# Reading a minibinder interface on Ycf54

The target is Ycf54 from Galdieria, possibly a single domain of it: MKNDNRKYMNTYYILMANKNFLFDYEPVEEIIRERYENYKNNNLNFKLITEDDKFFFSLPEIKNIRKLIPNDVIAIISNDYEFIDWLKLRLTYVIKDQIQTDLFLI

The starting design is a 75-residue minibinder: DNDEVFLRFLLQLYRIVADYARTAAEELASAEASGSDDDADLIALLKRRIARSPMILKRIARDIKKARKEMAERQ

Co-folded model of the target and the binder:
């Protein structure tokens, strides 16, 4: 018989990128505004996460992604797979991944 | 609420862009004081970063005002 201490897991989808490259070369504000304005029938649910969020970047699942990118990073996290995939198609040199955790990150 | 999520994003982005420009100004001052020709590409990049920021910040600020007005009108 399995242990009855079941955990409820949440799935999150993540884009992570070098901060300087993203802000020097990608129109992030315009892309998000396009989504907000042109996809009114879709729920918008995401967070922008910077490296001053020490709790987020201390998570083991995030550390595995973080180590792949040199220098300062920025992350976008969502529970919406389609939104993250849509963003990845519009951003250059981002890492897309998913994690499962019992935490509520959004 | 999409408006609340977008507003949160805009407020955070405004702070990030402002800090990014301030840090670039500090780095530029240091690079120019060193006088090394090896830093020419870095200096050009930092100048571009600084020069772009006022327009970006103004656009974000406009979007913040619009989002706040629309949320207030739904009360």
């Amino acid at each position: 018989m399995k242990n009855d201490n079941r955990k409820y897991m949440n799935t999150y989808y993540i884009l992570m990128a070098n901060k300087n490259f993203l802000f020097d070369y990608e129109p992030v504000e315009e892309i998000i505004r396009e989504r907000y304005e042109n996809y009114k029938n879709n729920n918008l649910n995401f967070k922008l996460i910077t490296e001053d969020d020490k709790f987020f970047f201390s998570l083991p699942e995030i550390k595995n992604i973080r180590k792949l990118i040199p220098n300062d990073v920025i992350a976008i996290i969502s529970n919406d797979y389609e939104f993250i995939d849509w963003l990845k198609l519009r951003l250059t040199y981002v890492i897309k991944d998913q994690i499962q955790t019992d935490l509520f990150l959004i | 609420d999409n408006d609340e999520v977008f507003l949160r994003f805009l407020l955070q982005l405004y702070r990030i862009v402002a800090d990014y420009a301030r840090t670039a100004a500090e780095e530029l001052a240091s690079a120019e004081a060193s006088g090394s020709d090896d830093d020419a590409d870095l200096i050009a990049l930092l100048k571009r970063r600084i020069a772009r920021s006022p327009m970006i910040l103004k656009r974000i600020a406009r979007d913040i005002k619009k989002a706040r007005k629309e949320m207030a009108e739904r009360q």

The site combines the target's hydrophobic Phe23, Val28, Ile32, Leu44, Phe46 and Leu48 with Tyr36 and the charged Asp24, Glu29, Glu30 and Arg33. Two binder helices face it. All structures and binding outcomes here are computed, not measured.

Each candidate carries substitutions in the parent, the best design so far. Residues belong to the binder unless identified as the target's.

## 1. Phe9Ile/Leu45Lys/Lys69Glu

Phe9, in the first helix, rests against target Val28, Glu29, Ile32, Phe46 and Leu48. In the second, Leu45 grazes target Asp24 and Tyr25, and Lys69 has no lasting contact. Is this candidate stronger or weaker than the parent?

Prediction: Much weaker.

Ile9 keeps target Ile32 and Phe46 and adds Lys47, but loses the rest. Lys45 and Glu69 engage nothing. Thinner packing may contribute, though no substitution is isolated.

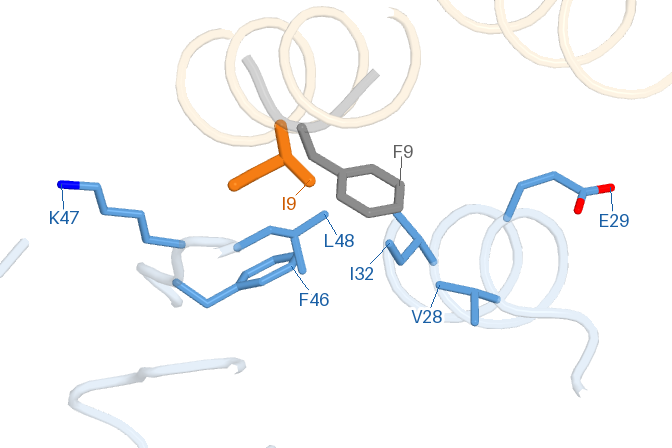
Phe9Ile beside target Ile32, Phe46 and Leu48, with the old side chain gray, the new one orange and target residues blue. These views use one predicted model apiece and draw its polar contacts as dashes; the text follows the consensus of the predictions, so the two can differ.

## 2. Phe6Tyr/Tyr20Phe

Phe6 lies against target Ile32, Arg33 and Tyr36. Tyr20 touches target Lys19 and Phe23 and hydrogen-bonds to Asn20 and Asp24. Does the candidate gain or lose affinity?

Prediction: It gains affinity and becomes the parent.

Tyr6 preserves the packing. Phe20 gives up the hydrogen bonds but still meets target Asn20, Phe23 and Asp24, while Glu70 gains a bond to target Tyr36. The ring at 20 may matter more than its hydroxyl, but either substitution could explain the gain.

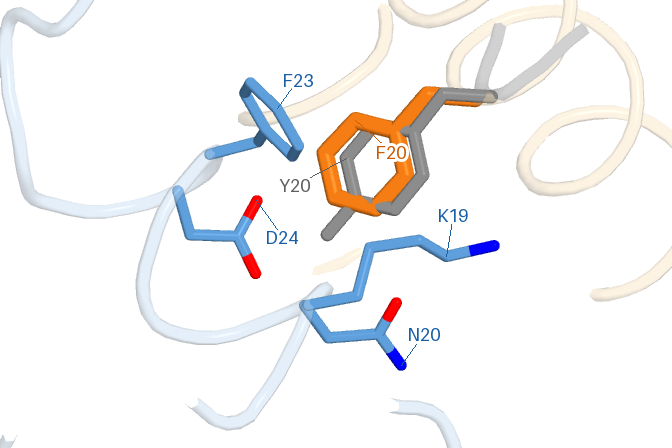
Tyr20Phe with target Lys19, Asn20, Phe23 and Asp24.

## 3. Tyr6Trp/Ile60Leu/Glu70Asp

Tyr6 covers target Ile32, Arg33 and Tyr36, Ile60 brushes target Glu29, and Glu70 bonds to target Tyr36 and Lys40. Is this a stronger binder?

Prediction: No, it is far weaker.

Trp6 and Leu60 keep the same neighbors, but Asp70 loses its partners. Its shorter reach or the bulk of tryptophan may be responsible.

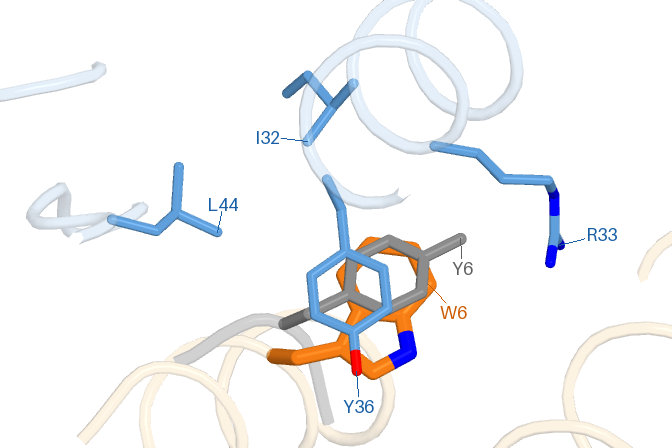
Tyr6Trp with target Ile32, Arg33 and Tyr36.

## 4. Asn2Asp/Phe9Tyr

Asn2 hydrogen-bonds to the target's loop backbone at Asn42 and Leu44. Phe9 occupies the hydrophobic patch around target Val28. Is the candidate at least as good as the parent?

Prediction: No, it falls far short.

Asp2 still bonds to the loop, while Tyr9 loses target Val28. A hydroxyl among nonpolar groups may be costly, as may the new charge at 2.

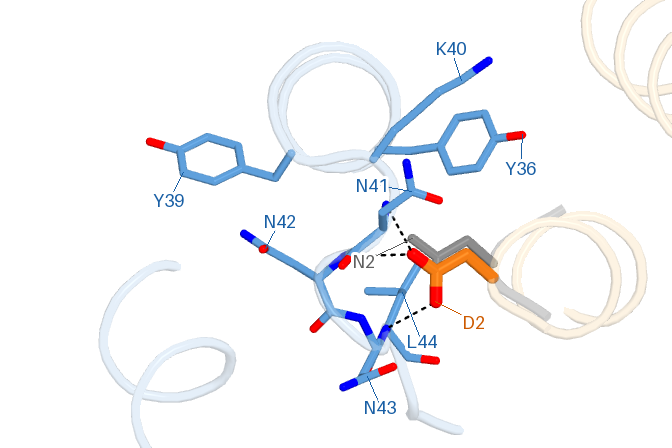
Asn2Asp beside the target loop from Tyr39 to Leu44.

## 5. Asp1Ser/Phe9Thr/Phe20Tyr

Asp1 has no regular partner. Phe9 contacts target Val28, Ile32, Phe46 and Leu48, and Phe20 meets target Asn20, Phe23 and Asp24. Stronger or weaker than the parent?

Prediction: Weaker.

Ser1 stays free and Tyr20 regains a hydrogen bond to target Asp24, but Thr9 reaches only target Phe46 and Leu48. The small, polar threonine probably underfills the patch.

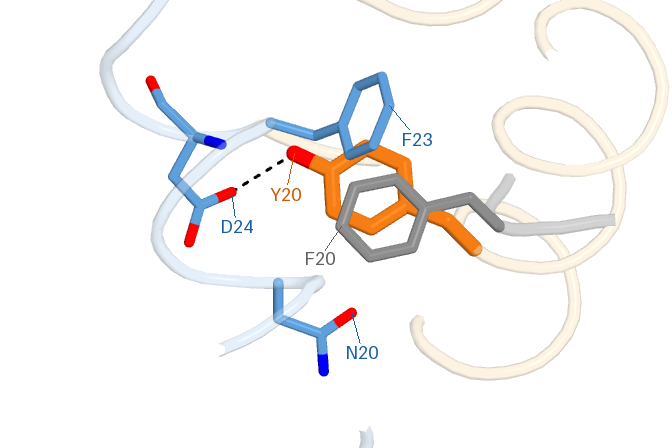
Phe20Tyr with target Asn20, Phe23 and Asp24.

## 6. Val5Thr/Lys66Glu/Ala67Val

Val5 sits against target Leu44 and Phe46, Lys66 forms a salt bridge with target Glu37, and Ala67 is unengaged. Is affinity gained or lost?

Prediction: Neither; it is about unchanged, and the parent stays.

Thr5, shaped like valine, keeps the packing and bonds to the backbone of target Leu44. Glu66 loses the bridge, and Val67 grazes target Tyr36. These effects may be small or may cancel.

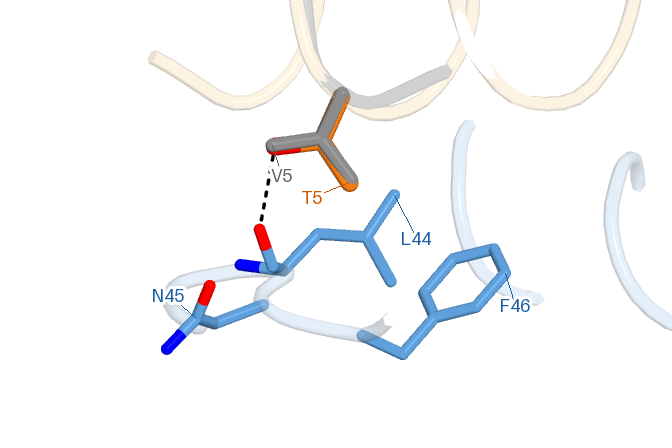
Val5Thr with target Leu44, Asn45 and Phe46.

## 7. Phe9Ile/Gln12Ser/Ile60Val

Beside Phe9 and its patch, Gln12 leans on target Leu48 and hydrogen-bonds to its backbone. Ile60 brushes target Glu29. Does this candidate bind more strongly?

Prediction: No, much more weakly.

Val60 settles against target Glu29, but Ile9 holds only target Ile32 and Phe46, and Ser12 loses the backbone bond. Shortening both neighbors probably loosens the hold on the target's Leu48 strand.

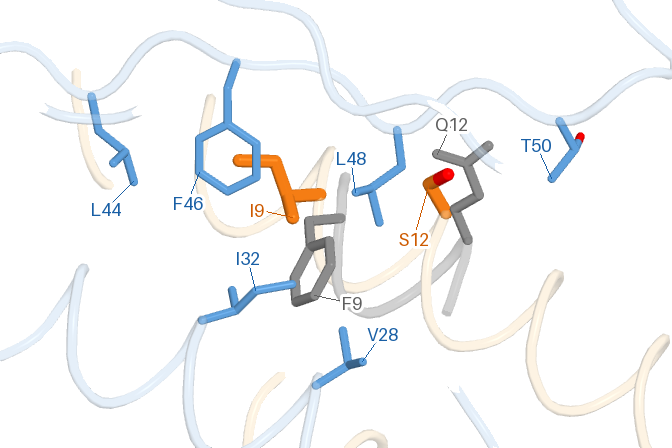
Phe9Ile and Gln12Ser with target Val28, Ile32, Phe46 and Leu48.

## 8. Arg48Met/Ile56Pro/Arg59Leu

In the second helix, Arg48 bonds to the backbone of target Asp24, Ile56 has no steady partner, and Arg59 pairs with target Glu29. Does the candidate at least equal the parent?

Prediction: No, it misses by a wide margin.

None of the new residues holds the target. Two positive charges leave an acidic surface, and proline, lacking a backbone NH, probably disrupts the helix.

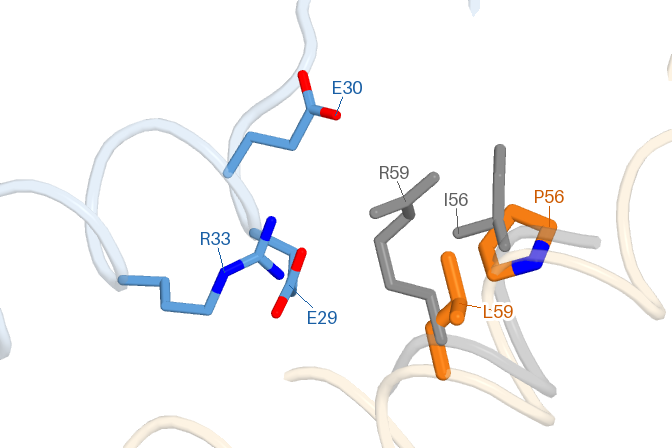
Arg59Leu and Ile56Pro with target Glu29, Glu30 and Arg33.

## 9. Arg15Asp/Asp63Trp/Lys66Glu

Arg15 makes no lasting contact. Asp63 forms a salt bridge with target Arg33, and Lys66 with target Glu37. Is the candidate stronger or weaker?

Prediction: Stronger, and it becomes the parent.

Trp63 spreads across target Glu29, Glu30 and Arg33, Glu66 takes over the bridge to that arginine, and Asp15 stays free. Charged side chains have nonpolar stems that a broad ring can cover, so the likely benefit is added packing with the charge pairing preserved. Credit goes to the combination.

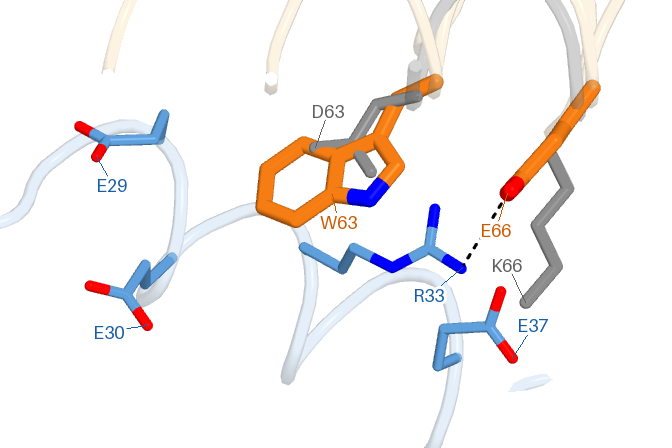
Asp63Trp and Lys66Glu with target Glu29, Glu30, Arg33 and Glu37.

## 10. Phe9Ile/Ala67Val

Phe9 still spans target Val28, Ile32, Phe46 and Leu48, and Ala67 remains unengaged. Does affinity rise or fall?

Prediction: Neither; it is about level, and the parent stays.

Ile9 loses target Val28 but keeps the others and adds Lys47. Val67 grazes target Tyr36, and Leu13, Val17 and Ile56 gain packing. An aromatic ring at 9 thus seems dispensable in this setting, perhaps because other residues compensate.

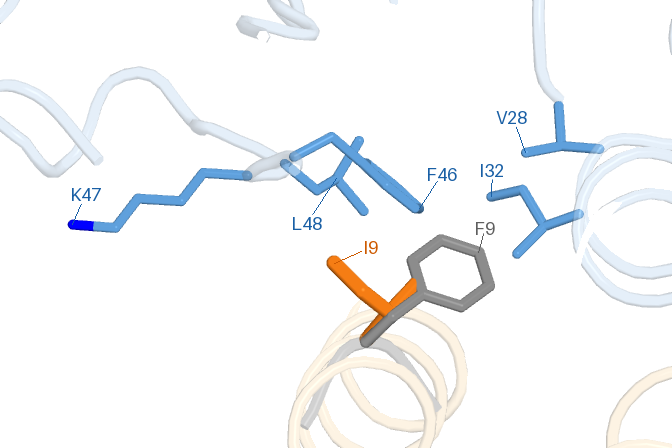
Phe9Ile with target Val28, Ile32, Phe46, Lys47 and Leu48.

## 11. Val5Asp/Phe9Ile/Arg74Lys

Val5 and Phe9 both touch target Phe46, with Val5 also on target Leu44. Arg74 has no regular partner. Is this a stronger binder?

Prediction: No, it is weaker.

Asp5 only skims target Asn43 and Leu44, Ile9 keeps just target Ile32 and Phe46, and Lys74 stays free. Since Ile9 can be tolerated, the charge beside a nonpolar surface is the likelier cause.

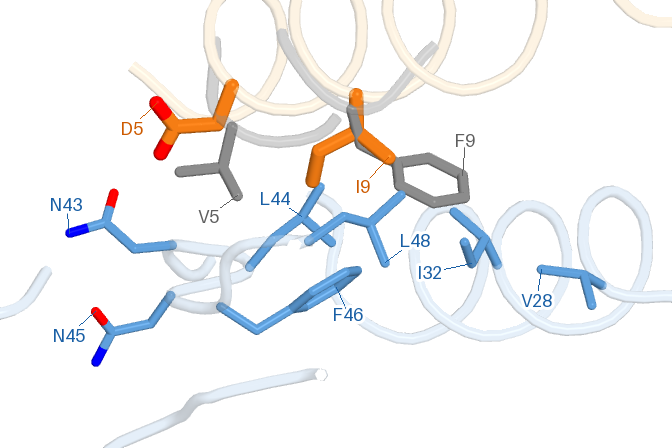
Phe9Ile and Val5Asp with target Ile32, Leu44, Phe46 and Leu48.

## 12. Phe9Ile/Gln12Glu

Phe9 and Gln12 both contact target Leu48, the glutamine also bonding to its backbone. Does the candidate match the parent or better?

Prediction: No, it falls short.

Ile9 loses target Val28 and Leu48, and Glu12 scarcely reaches that leucine. Glutamate has glutamine's length but cannot donate a side-chain hydrogen bond, which may explain the lost link.

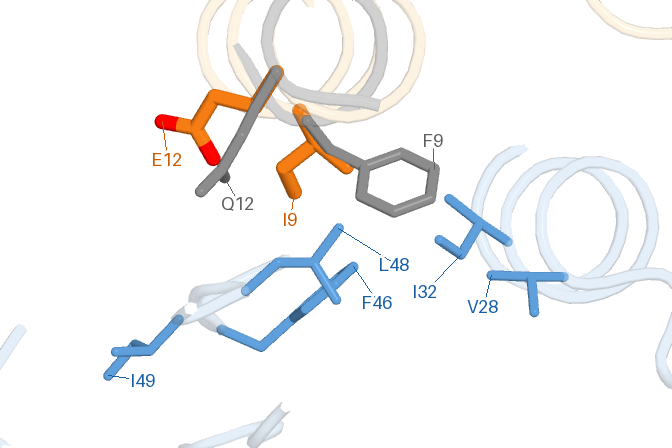
Phe9Ile and Gln12Glu with target Ile32, Phe46, Leu48 and Ile49.

## 13. Asp3Arg/Phe9Asn/Phe20Trp

Asp3 hydrogen-bonds to target Tyr36, Phe9 fills its patch, and Phe20 lies on target Asn20, Phe23 and Asp24. Stronger or weaker?

Prediction: Weaker.

Arg3 touches target Tyr36 without the bond. Trp20 bonds to target Asn20 and still covers Phe23 and Asp24. Asn9 retains only target Phe46, bonding to its backbone, which probably fails to repay the lost hydrophobic burial.

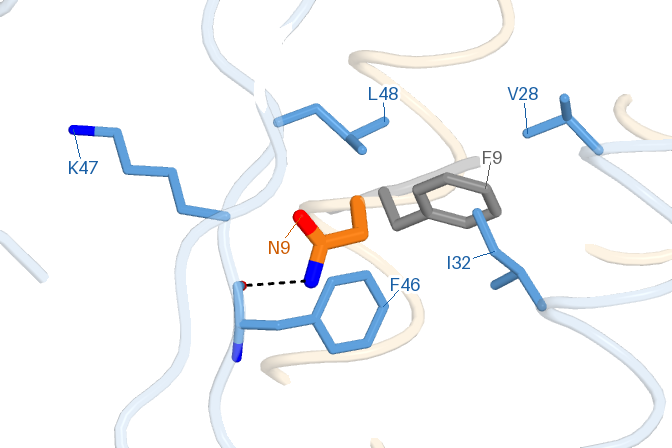
Phe9Asn with target Val28, Ile32, Phe46 and Leu48.

## 14. Asp3Val/Tyr6Asp/Arg49His

Asp3 bonds to target Tyr36. Tyr6 covers target Ile32, Arg33 and Tyr36 and bonds to the arginine. Arg49 forms a salt bridge with target Asp24. Is affinity gained or lost?

Prediction: A great deal is lost.

No reliable bound arrangement emerges, so new contacts cannot be read. Removing a packed ring and two polar links together is a plausible cause.

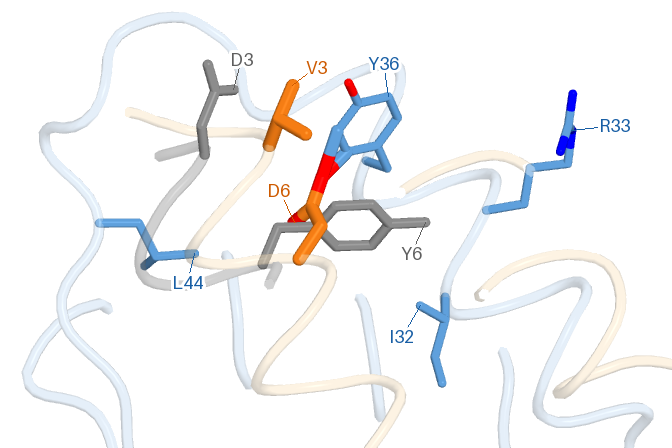
Tyr6Asp and Asp3Val with target Ile32, Arg33, Tyr36 and Leu44.

## 15. Asn2Leu/Arg49Lys

Asn2 bonds to the backbone of target Asn42 and Leu44, while Arg49 pairs with target Asp24. Does this candidate bind more strongly?

Prediction: No, far more weakly.

Its placement on the target is uncertain. Leucine's side chain cannot hydrogen-bond, and lysine keeps arginine's charge without its reach or forked tip; either could matter.

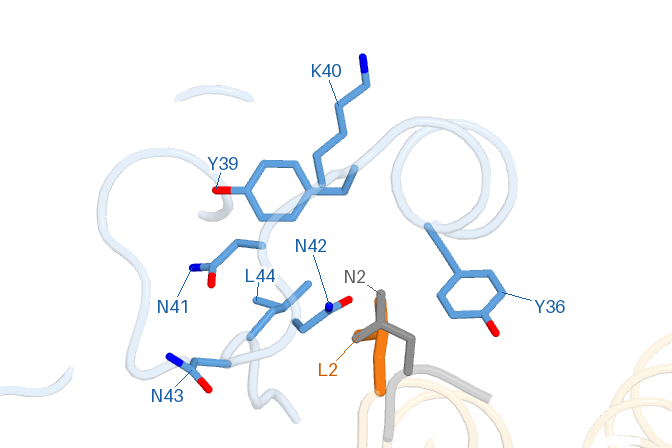
Asn2Leu beside the target loop from Tyr39 to Leu44.

## 16. Phe9Ile/Gln12Tyr/Arg48Phe

Phe9 and Gln12 hold target Leu48, and the binder's Arg48 bonds to the backbone of target Asp24. Is the candidate at least the parent's equal?

Prediction: No, it is far behind.

Tyr12 touches target Leu48 but shifts its hydrogen bonding to Thr50. Ile9 loses target Val28 and Leu48, and the binder's Phe48 only grazes target Asp24. The new bonds apparently do not offset these losses.

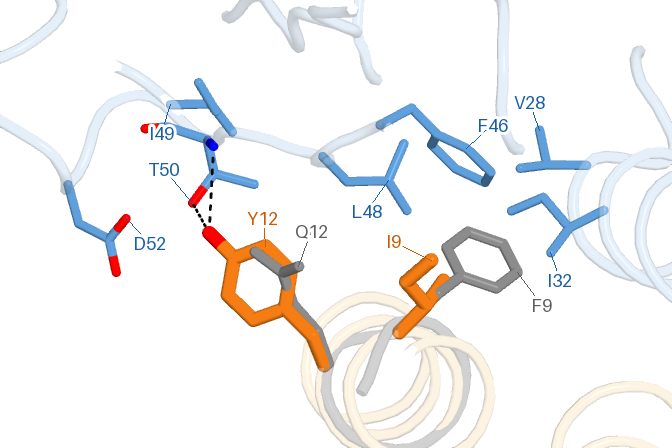
Phe9Ile and Gln12Tyr with target Ile32, Phe46, Leu48 and Thr50.

## 17. Tyr6Met/Phe20Val/Ile56Asn

Tyr6 lies on target Ile32, Arg33 and Tyr36, Phe20 on target Asn20, Phe23 and Asp24, and Ile56 brushes target Glu29. Stronger or weaker than the parent?

Prediction: Much weaker.

Met6 trades target Arg33 for Leu44 and Phe46, Val20 touches only target Lys19, and Asn56 grazes target Phe23. Valine is probably too short to replace the ring, though the other changes may contribute.

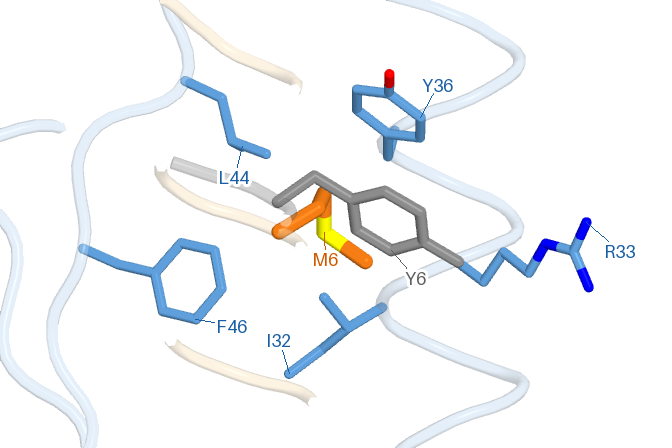
Tyr6Met with target Ile32, Arg33, Tyr36, Leu44 and Phe46.

## 18. Tyr6Phe/Phe9Tyr/Arg49Gln

Tyr6 hydrogen-bonds to target Arg33, Phe9 sits in the nonpolar patch, and Arg49 pairs with target Asp24. Does affinity rise or fall?

Prediction: It falls sharply.

No dependable bound structure is obtained. The starting design has Phe6 and a defined interface, so suspicion falls more on the hydroxyl at 9 and the missing charge at 49.

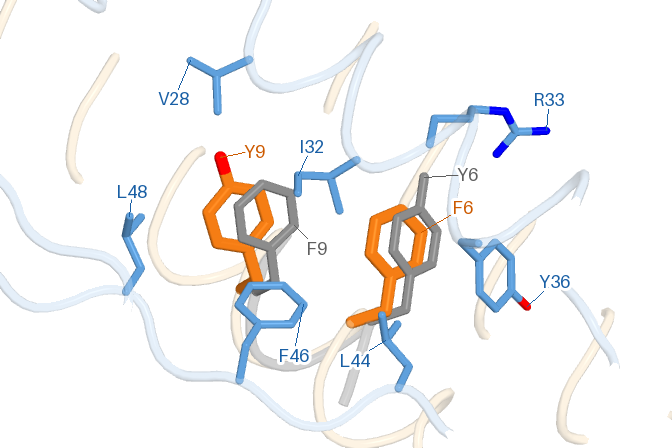
Phe9Tyr and Tyr6Phe, laid onto the parent's pose, with target Val28, Ile32, Arg33 and Phe46.

## What Ycf54 wants from a binder

The best design is candidate 9, carrying Phe6Tyr/Arg15Asp/Tyr20Phe/Asp63Trp/Lys66Glu. It has a confidently modelled interface and is predicted to bind more strongly than the start: DNDEVYLRFLLQLYDIVADFARTAAEELASAEASGSDDDADLIALLKRRIARSPMILKRIARWIKEARKEMAERQ

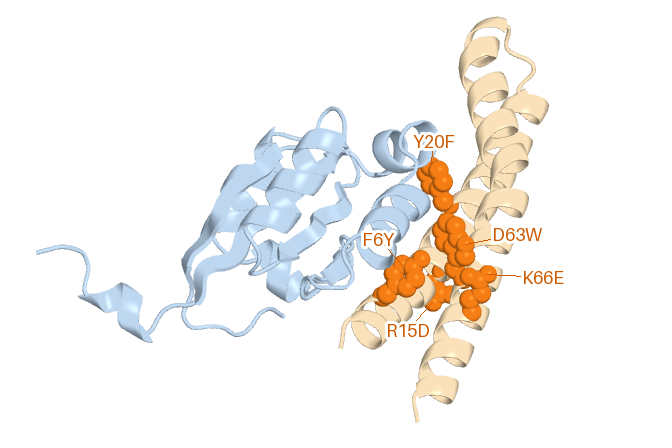
The final complex, with the target pale blue, the binder pale orange and side chains that differ from the start as orange spheres.

Substitutions always come in groups here, so single-position preferences are inferences. On the first helix, the predictions favor Tyr6 over target Ile32, Arg33 and Tyr36, Phe9 in the hydrophobic patch, and Phe20 against target Phe23, with Leu13 and Ile16 packing between. Isoleucine at 9 is tolerated in one setting, as is threonine at 5. Asn2 and Gln12 supply hydrogen bonds to the target backbone, and Asp3 to target Tyr36.

On the second helix, they favor arginines at 48, 49, 52 and 59 facing target Asp24, Glu29 and Glu30, with Trp63 and Glu66 together at target Arg33. Every candidate that replaces Arg49 lacks a reliable bound structure.

The predictions argue against polar side chains at 9, a charge at 5, small residues at 6 or 20, replacing Gln12, proline within the second helix, and stripping away the arginines that meet the target's acidic surface.